# Mutational analysis of a minibinder against a winged helix-turn-helix protein

The surface covered by the binder lies mainly in the C-terminal half of the target, a winged helix-turn-helix domain-containing protein from Methanomicrobia. It comprises a hydrophobic patch, a rim rich in acidic side chains and an exposed strand edge. All structures and binding effects described here were computed, and none was measured experimentally.

Target sequence: MLHNMVQTLTGKARMIPIRLPEARVNKIDEIVDTLGFKSRTDFIREAIEHYVKEVELVKVIKLREISREEAKNEIRDYLKSRDKAWLDEIADDLRLDFAFVVDIIEELEKDGFVKEV

Starting minibinder, 93 residues: NEEEEEEGKSGFSRFYKLFKKLEALMEKPLREEIRRRRRRRREDETEEELEEAERNLRNIYARRIYRPLRDLGVPWRVGENAEDDDDDDDDDQ

The predicted pose of the binder on its target:
């Protein structure tokens, strides 16, 4: 009982078997060899950790639903105060849907209000 | 039929066209994920909570398209088009 409680509190590793198409395994082996990963498992674990972090960030952000005109005004104001920004920074800081931001930036760029840097 | 509609004269215009094409390709997988999420709806989950989850799924898919492009150095940082970027401060001497 106590031994199992300690392991639960420290978060021990578990085996989770997966099956991958042979073509995917071959591609993974190519990447491991070319980029110097330690093993297939090491590459896969890093990919999973990266993806989990991406998903966790999205769950923290509560997206706003505002009109296109309101969003355009906020993005222009944001760029005045920030000088420059990545597209995902704009979406994260304003809590807007990413594709919506991309569409608005395209409109603003065509209208000459923003430029790529 | 799209290559001739709007030539990608700026780098952002080319990025935008690619992003929209990839977004369209992901629409079927996204709709299937949304259907699975609705089938797993909790008994006490409101329609508003479900709609928020679906908006989050759409946002996740858009980020999946963008993140590799950013990591490969095809980033489109944007800034306000500043009118003070002229060489107007050449000292007169």
């Amino acid at each position: 009982m106590l031994h199992n409680m300690v392991q639960t509190l420290t978060g021990k590793a578990r085996m989770i078997p997966i099956r991958l198409p042979e073509a995917r395994v071959n591609k993974i082996d190519e990447i491991v060899d070319t980029l110097g990963f330690k093993s297939r498992t090491d590459f896969i674990r890093e990919a999973i950790e990266h993806y989990v972090k991406e998903v966790e960030l999205v769950k923290v952000i509560k997206l706003r639903e505002i009109s296109r005109e309101e969003a355009k005004n906020e993005i222009r104001d944001y760029l005045k105060s920030r000088d420059k920004a990545w597209l995902d920074e704009i979406a994260d800081d304003l809590r807007l849907d990413f594709a919506f931001v991309v569409d608005i930036i395209e409109e603003l760029e065509k209208d000459g209000f923003v430029k790529e840097v | 039929n799209e290559e001739e509609e709007e030539e990608g004269k700026s780098g952002f215009s080319r990025f935008y066209k690619l992003f929209k094409k990839l977004e369209a390709l992901m629409e079927k997988p996204l709709r299937e994920e949304i259907r699975r999420r609705r089938r797993r709806r909790r008994e006490d989950e409101t329609e508003e909570e479900l709609e928020e989850a679906e908006r989050n799924l759409r946002n996740i898919y858009a980020r999946r398209i963008y993140r590799p492009l950013r990591d490969l150095g095809v980033p489109w940082r944007v800034g306000e088009n500043a009118e003070d970027d002229d060489d107007d401060d050449d000292d007169d001497q």

Initially, binder Phe12, Phe15, Tyr16 and Phe19 lay along a patch formed by target Leu87, Phe98, Ala99, Val102 and Ile105. Another binder helix approached target Phe98 and Asp92, while a short strand ran beside the target's C-terminus. Each variant was made from, and compared with, the best design so far, termed the reference. Mutations always refer to the binder.

## 1. Positions 67 and 77

The combination of R67F and R77M was predicted to be tolerated, ranking level with the starting design, which remained the reference. Phe67 gave a previously unengaged helix position a contact with target Asp88. In the strand, Met77 removed a positive charge near target Lys84 but lost the backbone hydrogen bond to target Val117. These gains and losses may have cancelled.

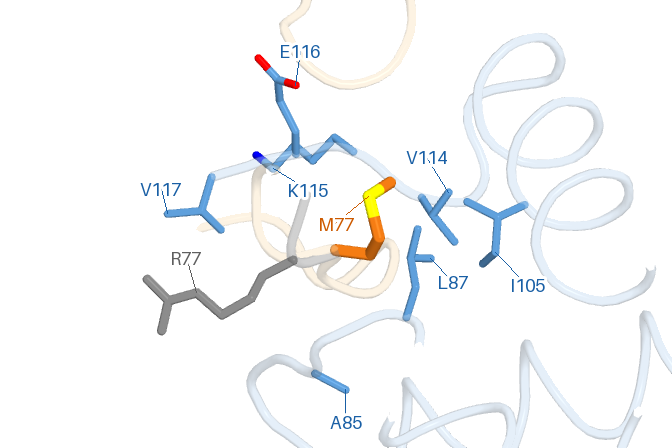
R77M near target Ala85, Lys115 and Val117, with the old side chain gray, the new one orange and target residues blue. Only one of the repeated predictions is pictured each time, with dashes for its possible hydrogen bonds; the description keeps to bonds found in a majority of the models.

## 2. Positions 16 and 31

Y16L with R31Q gave a poorer predicted binder and was discarded. No reliable pose emerged. Tyr16 had rested against target Val102, Asp103 and Glu106 and hydrogen-bonded to Asp103, whereas Arg31 had no stable contact. The loss of tyrosine's ring and hydroxyl was therefore the likelier cause.

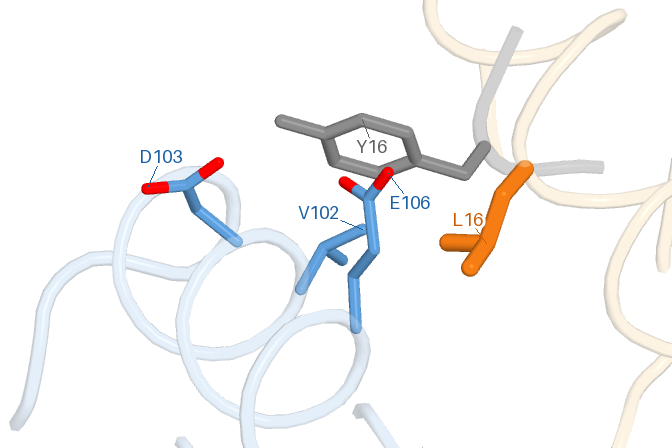
Y16L beside target Val102, Asp103 and Glu106.

## 3. Positions 70 and 76

Together, R70E and W76L were predicted to be severely damaging, and neither was kept. The variant could not be placed with confidence. Helical Arg70 had touched target Trp86 and formed a salt bridge with Asp88, which glutamate would be expected to repel. Trp76 had contacted target Glu116, so either mutation could have contributed.

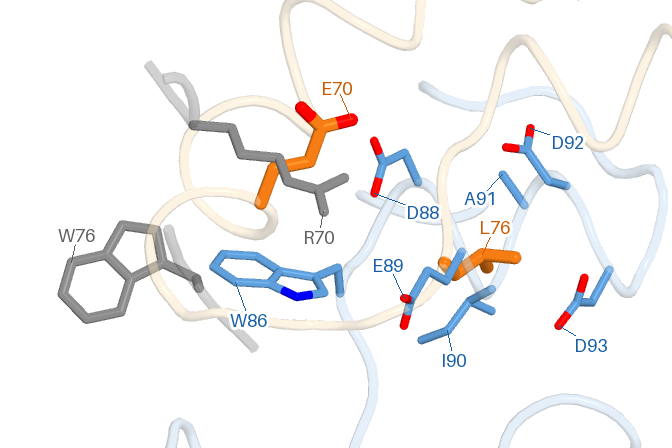
W76L and R70E laid onto the earlier design's pose, with target Trp86, Asp88 and Asp92.

## 4. Position 82

A82G left computed binding essentially unchanged and was not adopted. Neither alanine nor glycine at this helix position engaged the target consistently. Binder Pro75 and Trp76 lost their contacts with target Trp86 and Glu116, apparently at little cost.

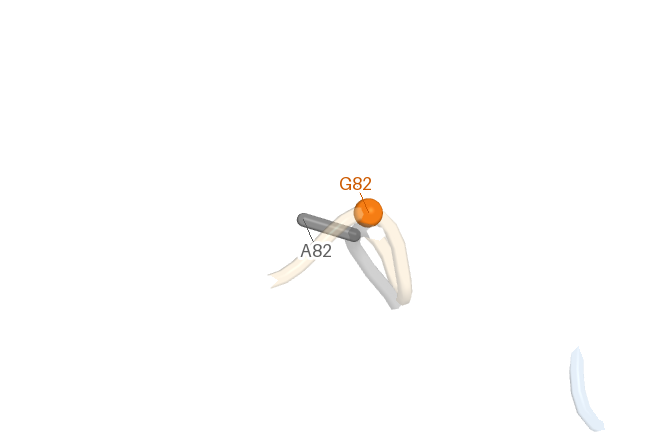
A82G, with no target residue close enough to be drawn.

## 5. Positions 77 and 78

The variant carrying R77S and V78L was predicted to bind more tightly and became the reference. Its pose shifted. Arg77 had sat near the like charge of target Lys84, with its backbone bonded to Val117; Ser77 instead bonded to the backbone of target Lys115. Val78 had faced target Leu79, Leu87 and Ile105, whereas Leu78 lay against target Arg76, Leu79 and Lys80.

Because Lys115 had previously paired with binder Gly79, the strand appeared to have slid by two residues. Binder Phe15 also gained contact with target Val102. The benefit may have come from this rearrangement and could not be assigned to either mutation alone.

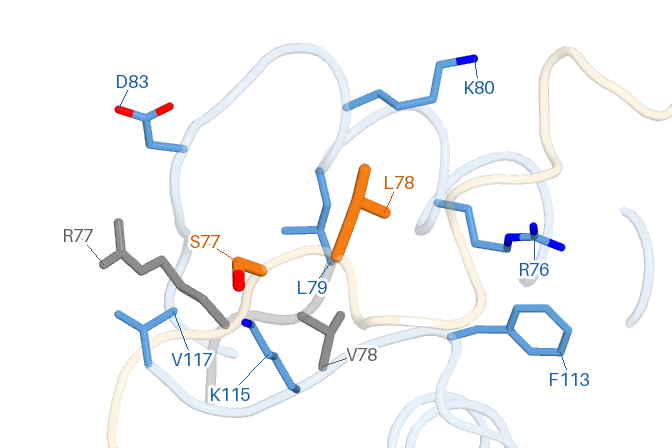
V78L and R77S near target Arg76, Leu79, Lys80 and Lys115, with the old binder laid onto the new pose.

## 6. Positions 19, 55 and 56

Computed binding fell sharply with F19N, R55E and N56D, and the variant was rejected. No dependable complex was obtained. Phe19 had covered target Phe98, Ala99 and Val102, a nonpolar site ill suited to asparagine. Arg55 had formed a salt bridge with target Glu65, and Asn56 had touched target Val58. Lost hydrophobic burial and new charge repulsion were both plausible causes.

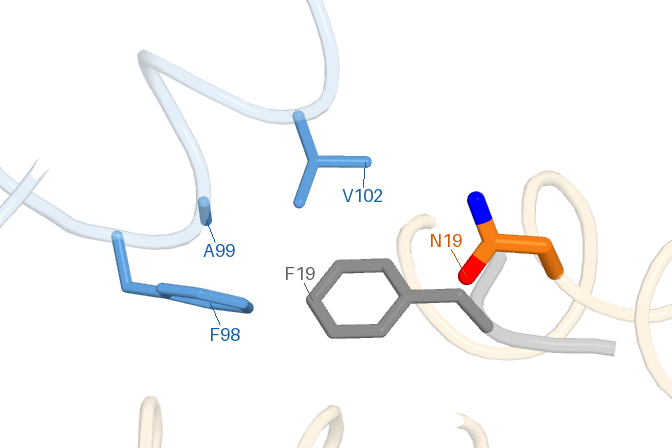
F19N laid onto the earlier design's pose, beside target Phe98, Ala99 and Val102.

## 7. Positions 16 and 70

Y16A and R70E were jointly predicted to destabilize the complex greatly, so the reference stood. The pose was again uncertain. Alanine could replace neither the packing of Tyr16 on target Val102 and Glu106 nor its hydrogen bond to Asp103. Arg70 by now only grazed target Trp86, although reversing its charge near an acidic surface may also have mattered.

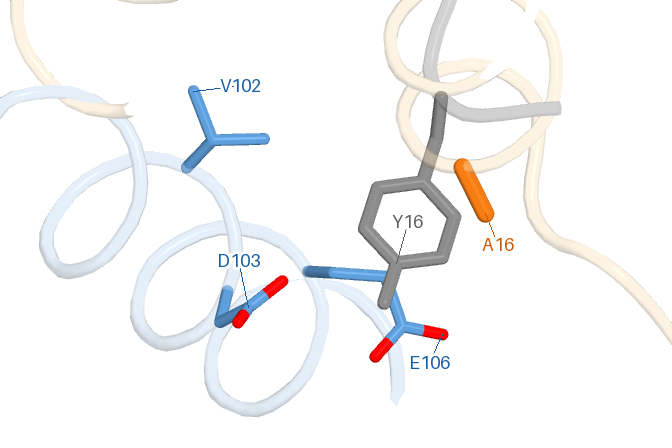
Y16A laid onto the earlier design's pose, with target Val102, Asp103 and Glu106.

## 8. Position 67

The single mutation R67H was predicted to be advantageous and was carried forward. In the reference, Arg67 had hydrogen-bonded to target His50 and formed a salt bridge with Glu54. His67 made no persistent contact, and binder Asn56 lost its contact with target Val58. These changes did not explain the gain, but they showed that a modelled salt bridge can be dispensable.

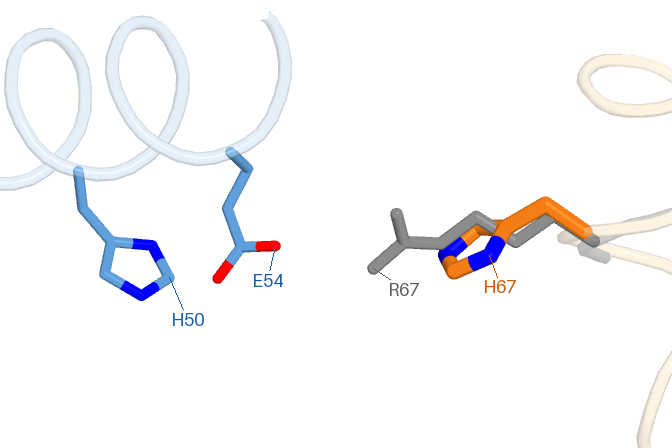
R67H with target His50 and Glu54.

## 9. Positions 16, 55 and 76

Combining Y16I, R55W and W76Y produced a much poorer predicted binder, which was set aside. It had no trustworthy pose. The mutations removed the groups that had hydrogen-bonded to target Asp103 and paired with target Glu65. They also altered Trp76, which in the shifted strand lay against target Leu87, Ile105 and Val114, among others. The three effects could not be separated.

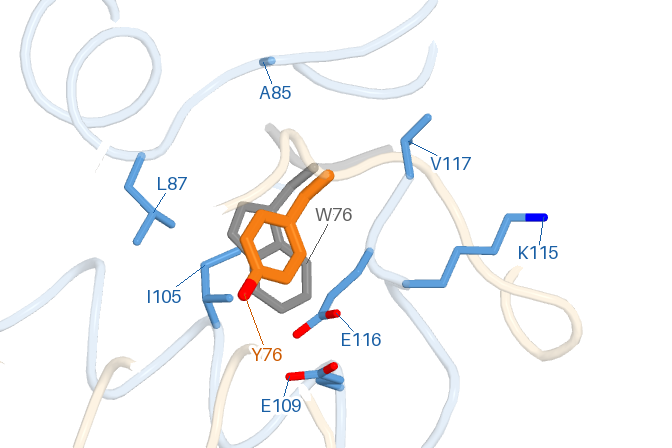
W76Y among target Ala85, Leu87, Ile105 and Glu116.

## 10. Positions 52 and 77

E52Q with S77E was predicted to be neutral and did not replace the reference. Gln52 contacted target Lys62 more fully than Glu52 had. Glu77 preserved the backbone bond to target Lys115, added a salt bridge with it and touched Val117. The extra charge pair was probably too exposed to water to contribute much.

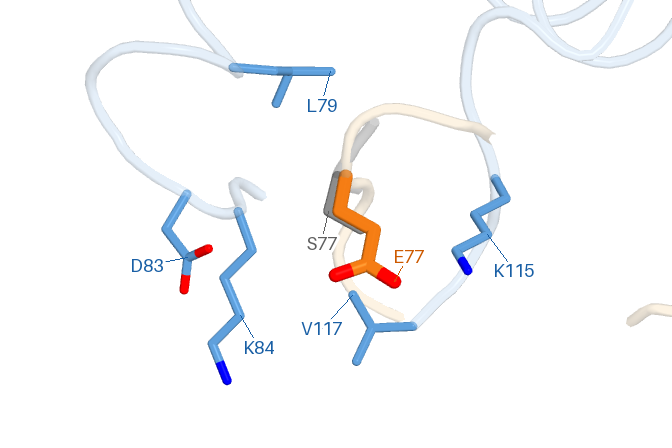
S77E near target Lys84, Lys115 and Val117.

## 11. Positions 73, 76 and 84

With G73L, W76L and D84R, computed binding rose markedly, and this variant became the reference. Loop residue Gly73 had only brushed target Trp86, whereas Leu73 packed against the hydrophobic side chain of target Leu87. Leu76 kept the backbone bond to target Ala85 and contacts with Ile105, Val114 and Glu116, while giving up others, including Leu87. Position 84 stayed clear of the target, and the backbone of binder Gly11 gained a hydrogen bond to target Glu116.

Two leucines may have fitted this region better than one tryptophan, although no mutation was tested alone. W76L had also appeared in variant 3, but with R70E and before the strand moved.

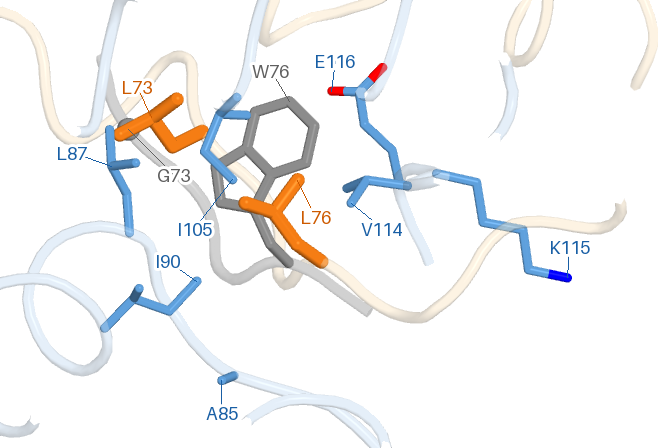
W76L and G73L beside target Ala85, Leu87, Ile105 and Val114.

## 12. Positions 66 and 86

The Y66L and D86A variant was predicted to bind more weakly and was dropped. Leu66 still touched target Asp88 and Phe98, and Ala86 lost only a marginal contact with target Arg76. Elsewhere, binder Ser10 and Phe12 lost contacts with target Glu116, while packing on target Leu87 increased. An aromatic ring may have suited Phe98 better than leucine did.

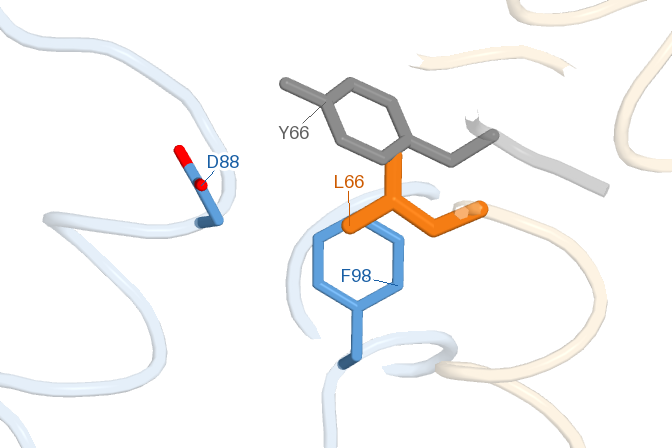
Y66L against target Asp88 and Phe98.

## 13. Positions 15, 16 and 77

F15Q, Y16N and S77F were predicted to be highly damaging in combination and were not retained. The binding mode became uncertain. Phe15 had bridged target Leu87 and Val102, with Tyr16 also resting on Val102, so two polar replacements probably left this patch poorly covered. Ser77 had bonded to target Lys115 through its backbone, and the effect of phenylalanine there was unresolved.

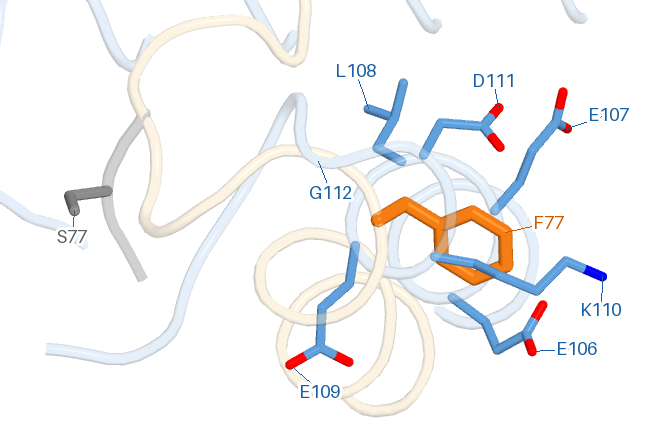
S77F laid onto the earlier design's pose, with target Glu106, Glu109 and Lys110.

## 14. Positions 13 and 82

S13A and A82G were predicted to be tolerated, with no gain to justify a new reference. Position 13 made no lasting contact as either residue. Ala82 now rested on target Phe113, and glycine reduced this to a glancing contact with Gly112 and Phe113. The methyl group thus appeared to contribute little.

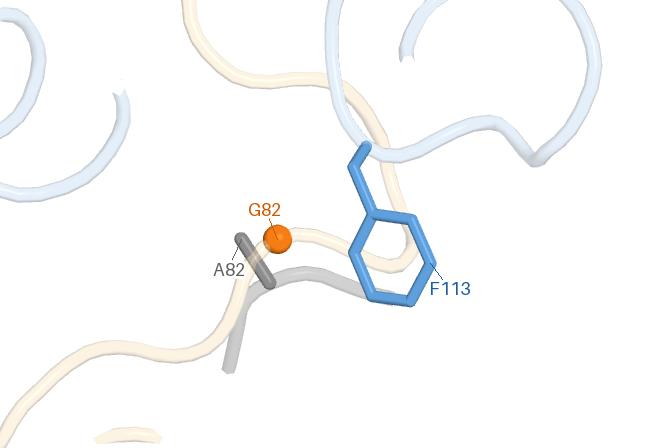
A82G next to target Phe113.

## 15. Positions 76, 77 and 78

Restoring the original strand residues through L76W, S77R and L78V lowered computed binding, and the reference was retained. The backbone bonds to target Ala85 and Lys115 persisted, and Trp76 touched more of the target than Leu76 had. However, Val78 no longer reached target Arg76, binder Phe15 lost target Leu87, and Arg77 lay against the like charge of target Lys115. Crowding around Leu87 or charge repulsion could have outweighed the added packing.

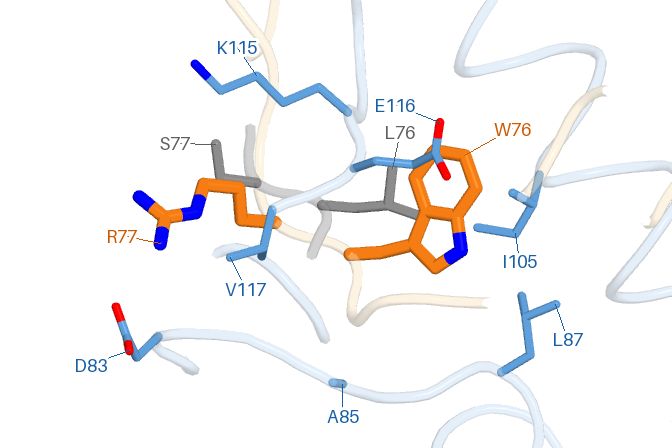
L76W and S77R near target Leu87, Ile105, Lys115 and Val117.

## 16. Positions 10 and 86

S10T with D86A made no appreciable difference to predicted binding and was not taken forward. Thr10 exchanged the serine's hydrogen bond to target Glu116 for simple packing, and Ala86 again lost the slight contact with target Arg76. Since D86A was tolerated here, Y66L was the more probable cause of the decline in variant 12.

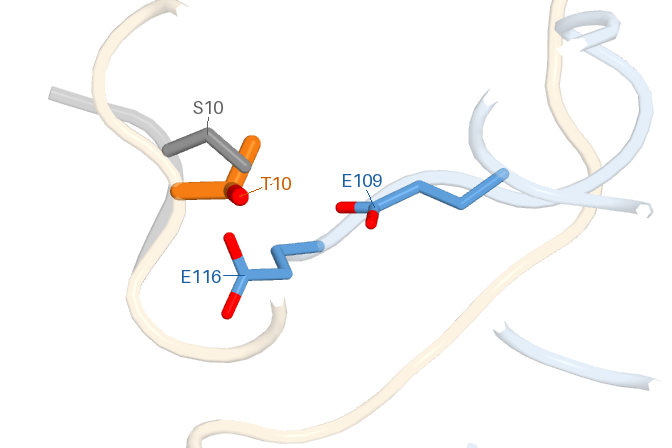
S10T with target Glu109 and Glu116.

## 17. Positions 48 and 73

The variant with E48K and L73F was predicted to bind far more weakly and was discarded. Helix position 48 lacked a stable target contact before and after. Phe73 kept the leucine's contact with target Leu87 and added Trp86, while binder Leu78 lost target Arg76. The contacts did not account for so large a decline; a poorly fitting ring and the charge reversal both remained possible causes.

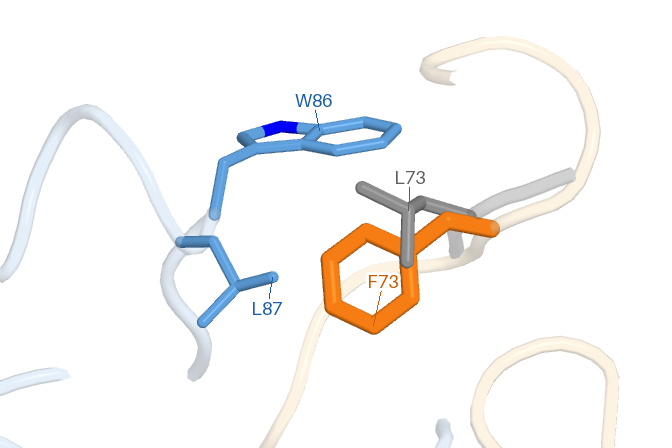
L73F beside target Trp86 and Leu87.

## 18. Positions 63, 66 and 77

R63K, Y66H and S77L together were predicted to destabilize the complex severely, leaving the reference in place. No convincing pose was found. Arg63 and Tyr66 had both rested on target Phe98, with Arg63 also forming a salt bridge to target Asp92. Lysine and histidine may have covered this site less effectively. Whether Leu77 disturbed the backbone pairing with target Lys115 could not be determined.

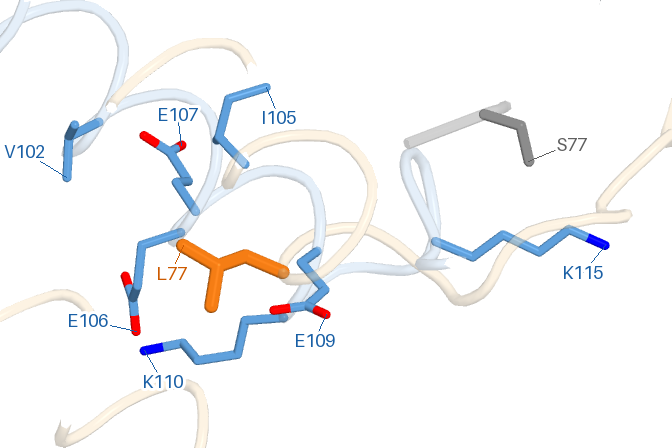
S77L laid onto the earlier design's pose, with target Ile105, Glu109 and Lys115.

## The final design and the preferences of the target

Variant 11 was the best design overall, a far better predicted binder than the start, with a confidently modelled interface. It carried R67H, G73L, W76L, R77S, V78L and D84R.

Final sequence: NEEEEEEGKSGFSRFYKLFKKLEALMEKPLREEIRRRRRRRREDETEEELEEAERNLRNIYARRIYHPLRDLLVPLSLGENAERDDDDDDDDQ

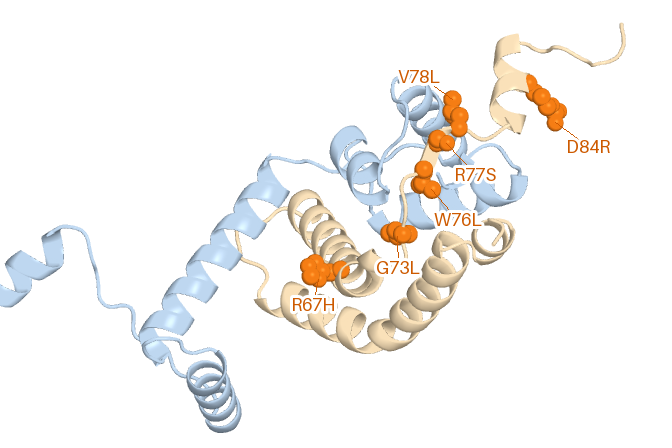
The final complex, with the target pale blue, the binder pale orange and side chains that differ from the start as orange spheres.

The predictions favored aromatic coverage of the target's hydrophobic patch, with binder Phe12 on Ile105, Phe15 on Leu87 and Val102, and Phe19 and Tyr66 on Phe98. At the acidic rim, the favored design presented Tyr16 and Lys20 to target Asp103, Arg55 to target Glu65 and Arg63 to target Asp92. Every variant that replaced Tyr16 lost a reliable pose, although each also carried other mutations.

Along the target's strand edge, the predictions favored backbone pairing with Ala85, Lys115 and Val117, supported by leucines at binder positions 73, 76 and 78. Serine sufficed at binder position 77, while positions 10, 13, 82 and 86 accepted small changes.

Judged mostly from combined mutations, the changes to avoid were polar or smaller residues at binder positions 15, 16, 19 and 66, acidic residues at 55 and 70, and bulky aromatics at 73 and 76. Additional contacts or peripheral salt bridges did not in themselves improve predicted binding.